# Nanobody variants against S-adenosylhomocysteine hydrolase

The starting design is a 116-residue nanobody that sits across helices and strands of its target, S-adenosylhomocysteine hydrolase from Pseudomonadota (possibly a single domain). All structures here are predicted, and all binding changes are computed from them rather than measured.

Target sequence: MKLEDRMSRSIKQRAGVVVLRSDFADMASDSQIGRVLARFVDDGMLVRVSKGAFAKTRINKFTGRPSPAGTLEAIAAELFRKLKISVEPSALVAEYNNGKSTQIPMGATVNTGRRRITRKVIVGSSTLMYEKDLRRTEV

Starting binder sequence: QLQLVESGGGLVQAGGSMRLSCAASGSIAFATVGWHRQAPGKQRELVAAILGVETSYDDSVKGRFTISRDNTKNTVYLQMNSLKVEDTAVYYCARGGSTYNPNAYWGQGTQVTVSS

The predicted pose of the binder on its target:
Amino acid sequence: MKLEDRMSRSIKQRAGVVVLRSDFADMASDSQIGRVLARFVDDGMLVRVSKGAFAKTRINKFTGRPSPAGTLEAIAAELFRKLKISVEPSALVAEYNNGKSTQIPMGATVNTGRRRITRKVIVGSSTLMYEKDLRRTEV
Amino acid sequence: QLQLVESGGGLVQAGGSMRLSCAASGSIAFATVGWHRQAPGKQRELVAAILGVETSYDDSVKGRFTISRDNTKNTVYLQMNSLKVEDTAVYYCARGGSTYNPNAYWGQGTQVTVSS
């Protein structure tokens, strides 16, 4: 079975939307894996969302074009979980979720705490934003 | 350059069946492929699409039309059953563009005429 068929089957069988380059490290060389992933992106089966990270696509039933199979928020959450990077809800989202604000949060922002996270995460035209716990002062 | 060639169109009586084929000059295994149609005086509309094993259908054709793919032949099919006069149109096969490769590739179309 060709590498592209093995990788495509693996992607279809995996739960979730996020696919990492490292998910295929045991199948072939890094360059071979990279070429197949680039082809999947070019064909629209995957979209690149971050360095070494991709999302599955689905059919847009009105245009027949592929679109990301998740929102920026869902894809970012899954990505950070797979990378074992801990993030928290933004202050605005936390206030909404615990009933302290009725303002519905717009956009995708995550709280990085004291961690330095500079990874760019893009889904469609939307970019993940970061905030730090700079509002928390030393005790 | 990817080329798409539709075939299988023609004249059929209402209630009849017809199968369209879209043969591609290269692999379409990982792309979205759709069938579109344009009736006289109307805008072109998506009828059905396939991406891997996922399929999508316009409400007007659900239960009557089936899209399928044979990747060994680089061919996508549209099986049309219980045809109605309102299904009369030119049917186009398209390999849809993506965010990073926005170009769509279209066939020349095949005429389907459903007579009462």

Numbering is sequential along each chain. In the binder's CDR1, F30 lies against target E4, S8, R39, F40, D43 and M45. In CDR2, A49, L51, E54 and S56 gather around target I59. In CDR3, R95 forms a salt bridge with target D43, while framework L46 rests on a target loop at K61, F62 and G64. Each variant is built on and compared with the reference, meaning the best design so far.

Variant 1. T55N, S98N and P102A are combined. T55 grazes target I59, S98 brushes the target around D42 and R65, and the P102 backbone hydrogen-bonds to target R65. The prediction is a loss for binding. No reliable pose emerges, so the cost cannot be traced to any one mutation.

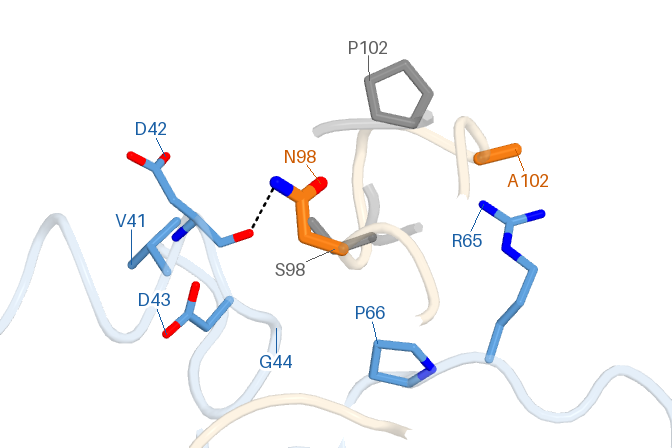
S98N and P102A near target D42, R65 and P66, with old side chains gray, new ones orange and target residues blue. In every panel, a dashed line is a polar contact in that particular model; only those that persist from model to model count as bonds in the text.

Variant 2. E54S shortens a glutamate that lies against target R58 and I59 and hydrogen-bonds to the I59 backbone. Introduced into this binder, it is a large predicted setback. The variant cannot be placed with confidence; serine may be too short to keep those contacts.

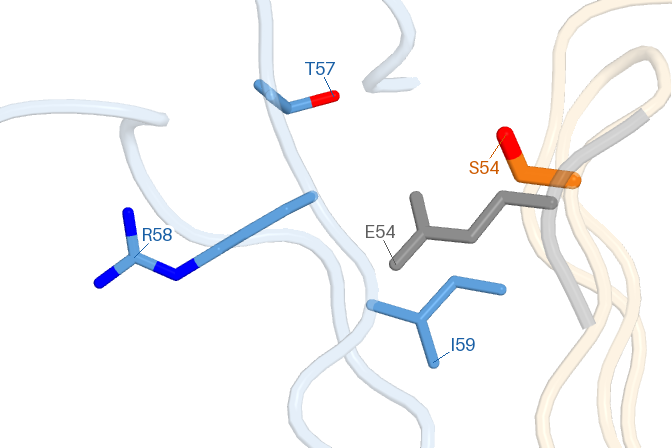
E54S beside target T57, R58 and I59.

Variant 3. A49K puts a long, charged side chain where alanine meets target I59. The binder is predicted to be far looser than the reference. Its pose is uncertain, but lysine probably crowds a snug hydrophobic contact.

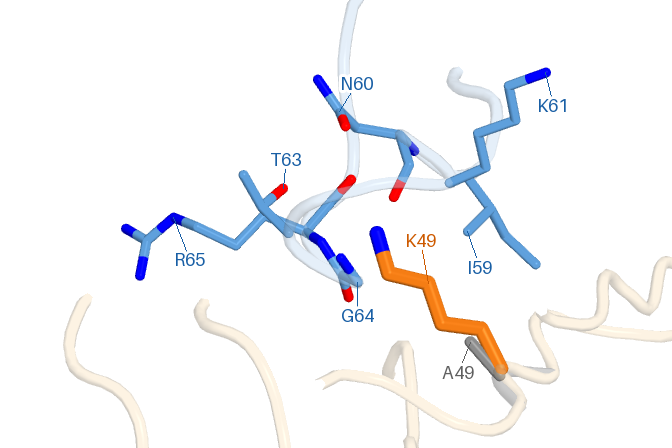
A49K laid onto the reference pose, near target I59, N60 and G64.

Variant 4. E54G removes the side chain lying along target R58 and I59. If we introduce it, we expect much looser binding. No dependable pose results. Glycine presumably gives up the packing and makes CDR2 more flexible.

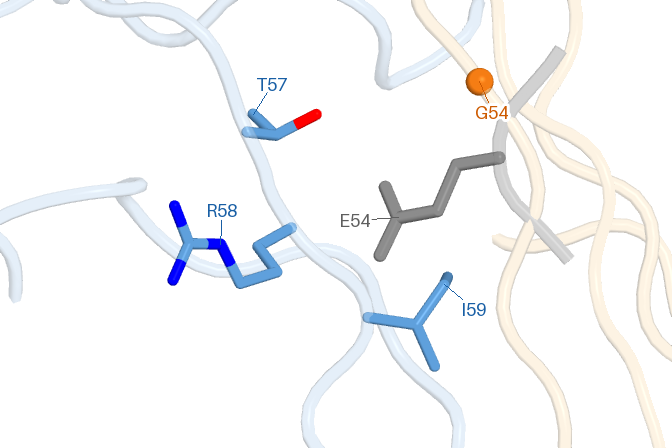
E54G beside target T57, R58 and I59.

Variant 5. T32L replaces a CDR1 threonine that only skims target D43, I59, G64, R65 and P66. As modelled, it is a gain for binding and becomes the reference. Leucine settles against the last four of these, probably because its longer hydrophobic side chain fills a gap. Binder V53 also reaches target K12, while binder L46 leaves target G64.

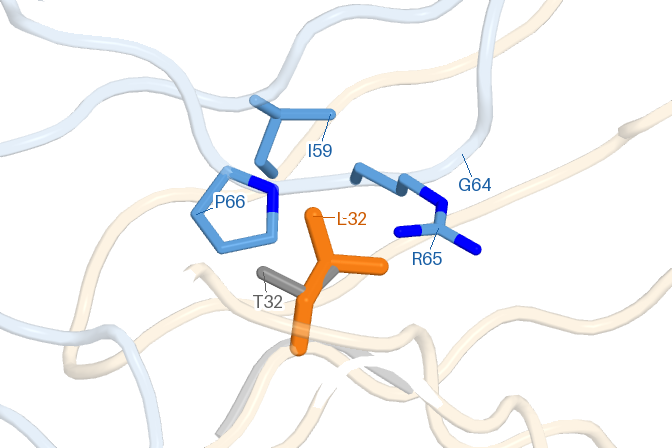
T32L among target I59, G64, R65 and P66.

Variant 6. V53E adds a negative charge where a CDR2 valine touches target K12. In this binder it is a predicted improvement, and it is carried forward. Glutamate keeps the contact and adds a salt bridge to the lysine, the likely source of the gain.

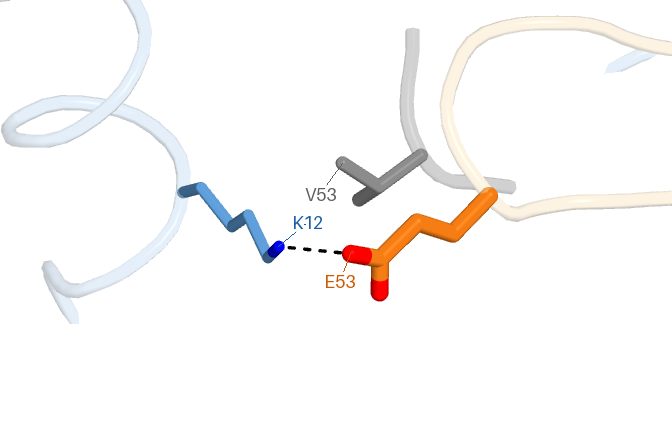
V53E beside target K12.

Variant 7. F30I replaces the phenylalanine that contacts target E4, S8, F40, D43 and M45 and shares a backbone hydrogen bond with M45. The computed binding is looser than the reference's. Isoleucine loses E4, S8 and that bond. Binder E53 also parts from target K12, and binder S27 loses a hydrogen bond to target R39. A side chain branched close to the backbone may fit poorly against the target helix carrying S8.

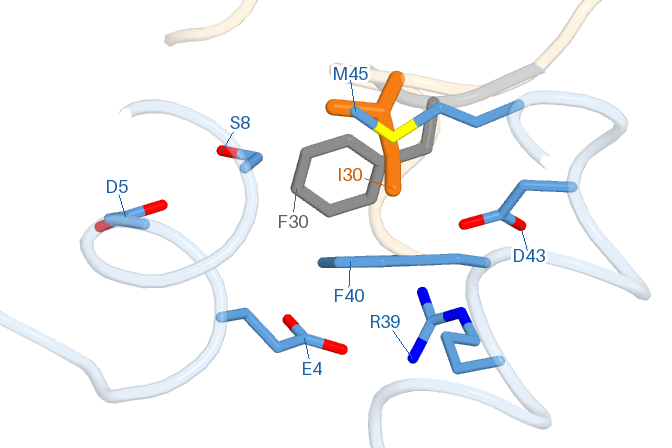
F30I among target E4, S8, F40, D43 and M45.

Variant 8. L51V, E53W and G97E come together. L51 lies along target T57, R58 and I59, E53 pairs with target K12, and G97 skims target R65 and P66. With all three, we expect looser binding. V51 keeps I59 but otherwise shifts to target G44 and M45, W53 touches K12 without a salt bridge, and E97 grazes target D42. Lost strand packing and charge pairing may outweigh new contacts, including a salt bridge from binder D59 to target K61, though the mutations cannot be separated.

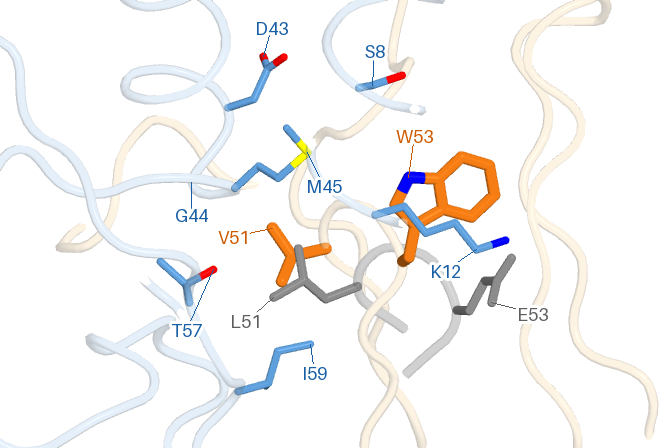
L51V and E53W near target K12, G44, M45, T57 and I59.

Variant 9. L32A, R95N and N101S alter the leucine resting on target I59 and G64 through P66, the arginine paired with target D43, and an asparagine grazing target D42. The model sees a large loss for binding. A32 packs only against P66, though its backbone bonds to D43, and N95 and S101 make only glancing contact. Losing hydrophobic packing and a salt bridge together is a plausible cause.

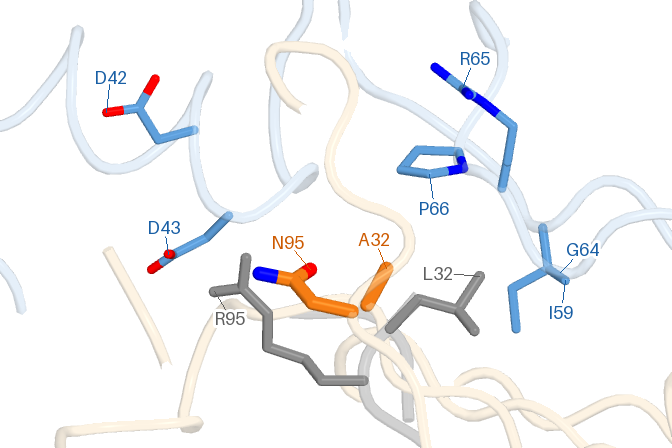
L32A and R95N near target D42, D43, I59 and P66.

Variant 10. G96Y adds a ring to a CDR3 glycine that scarcely reaches target G64. Introduced here, it is a predicted setback. Tyrosine lies against target G64 and R65, but binder F30 and S98 lose hydrogen bonds to target M45 and D42 respectively, and binder Y100 leaves target V41. In these surroundings, the ring may displace neighbouring loops.

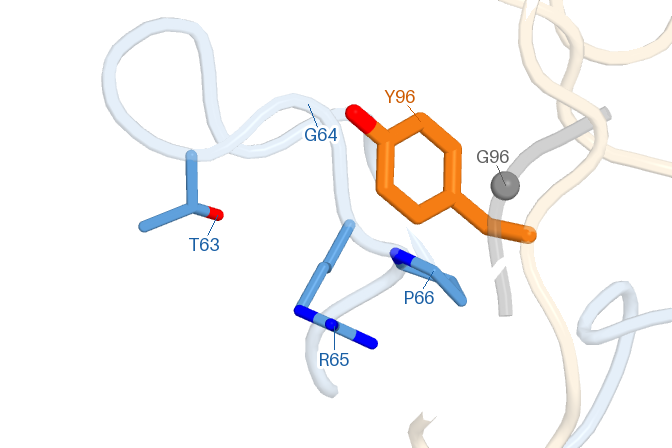
G96Y beside target T63, G64, R65 and P66.

Variant 11. E54I puts a hydrophobic residue in place of the glutamate bonded to the target I59 backbone. Binding is computed to be far looser than the reference's, and no trustworthy pose is found. Taken with serine and glycine, this suggests that the site needs both glutamate's reach and its hydrogen-bonding tip.

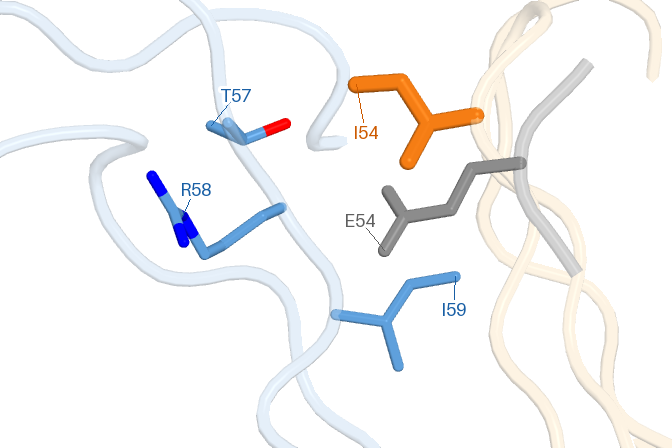
E54I beside target T57, R58 and I59.

Variant 12. E53Y replaces the glutamate paired with target K12. If we make this mutation, we expect looser binding. Tyrosine still lies against K12 and hydrogen-bonds to its backbone, but that apparently does not repay the lost charge attraction.

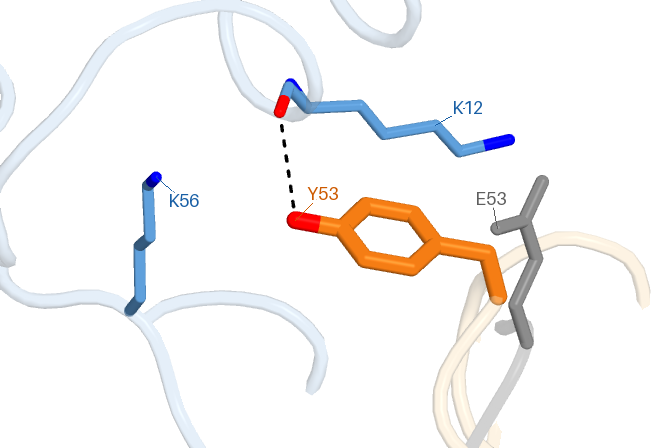
E53Y near target K12 and K56.

Variant 13. L51K puts a charge where leucine covers target T57, R58 and I59. The prediction is a large loss for binding. The model settles on no clear pose; lysine is probably costly to bury here, especially near the positive R58.

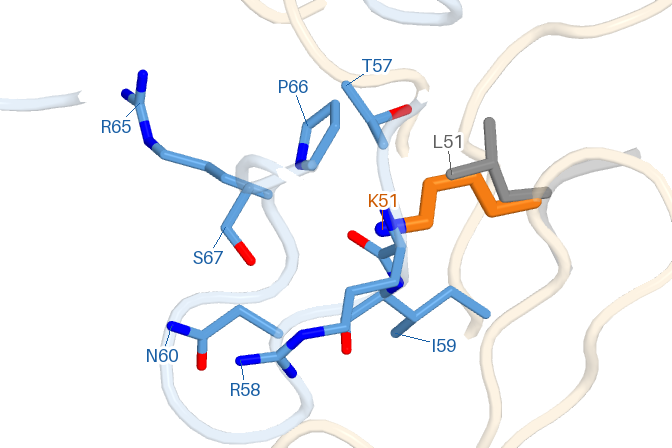
L51K laid onto the reference pose, near target T57, R58, I59 and P66.

Variant 14. F30N swaps the ring touching target E4, S8, F40, D43 and M45 for a small amide. In this binder it is predicted to be about neutral, and the reference stays. Asparagine keeps F40 and M45 and hydrogen-bonds to S8. The binder's links to target R39 and K12 disappear, as with F30I, so holding on to S8 may explain the different outcome.

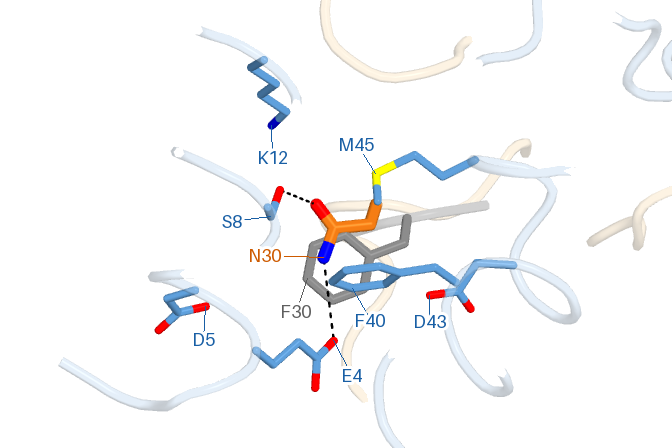
F30N among target E4, S8, F40, D43 and M45.

Variant 15. F30Y, Y100N and P102D are combined. F30 occupies the patch around target S8 and F40, Y100 contacts target V41, V47 and R48, and the P102 backbone bonds to target R65. Predicted binding is on par with the reference, which is retained. Y30 keeps the ring's packing and hydrogen-bonds to target D5, while N100 and D102 make no lasting contact. A gain in CDR1 may offset losses in CDR3, or each change may matter little.

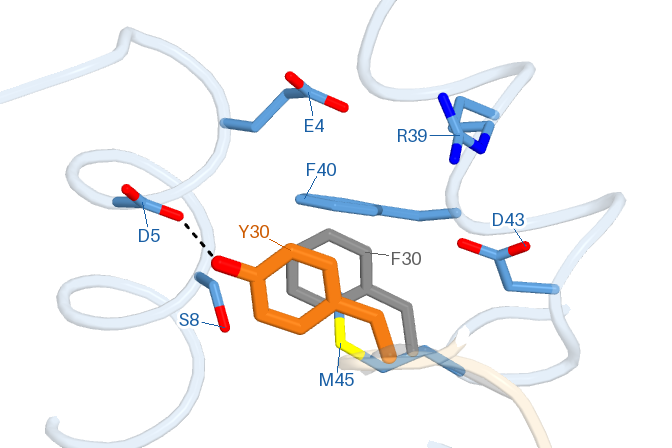
F30Y among target E4, D5, S8, F40 and M45.

Variant 16. L32T, G96Y and T99V change the leucine on target I59 and G64 through P66, the glycine skimming target G64, and a threonine with no stable contact. With these, we expect tighter binding, and the variant becomes the reference. T32 keeps only P66. Y96 covers target G64 through P66 and hydrogen-bonds to the T63 backbone, while V99 lies against target V47, P66, S67 and P68. Binder E53 loses target K12. Since G96Y alone is unfavorable, the smaller residue 32 may make room for the ring, or valine's new packing may supply the gain.

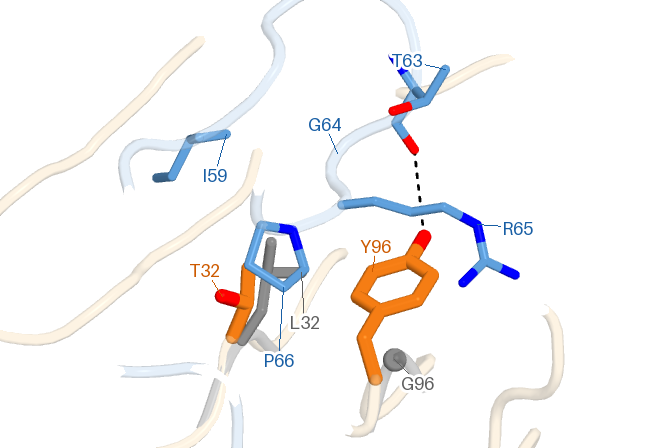
L32T and G96Y near target I59, T63, G64, R65 and P66.

Variant 16 is the best design overall and is predicted to bind far better than the start, with a confidently modelled interface. It carries V53E, G96Y and T99V, with position 32 back at threonine.

Final binder sequence: QLQLVESGGGLVQAGGSMRLSCAASGSIAFATVGWHRQAPGKQRELVAAILGEETSYDDSVKGRFTISRDNTKNTVYLQMNSLKVEDTAVYYCARYGSVYNPNAYWGQGTQVTVSS

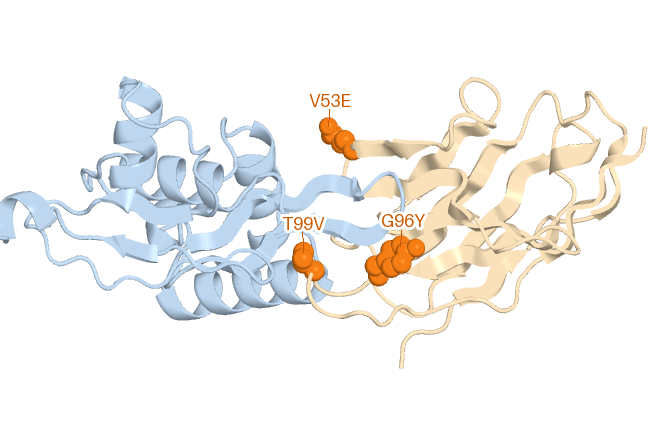
The final complex, with the target pale blue, the binder pale orange and side chains that differ from the start as orange spheres.

The predictions favor, above all, a close fit between CDR2 and the target strand from T57 to I59: small alanine at binder position 49, hydrophobic leucine at 51 and glutamate at 54. They disfavor lysine at 49 or 51 and every replacement tried at 54. At 53, glutamate outranks valine and tyrosine, although its salt bridge to target K12 is absent from the final model.

The target stretch from G64 to P66 appears to want a large side chain over it, either binder L32 or, better, Y96 accompanied by T32 and V99. Adding Y96 alone alongside L32 is disfavored. Binder position 30 suits a residue that reaches target S8 as well as F40 and M45, as phenylalanine and asparagine do and isoleucine does not. Keeping binder R95 opposite target D43 looks prudent, though its contribution is never isolated.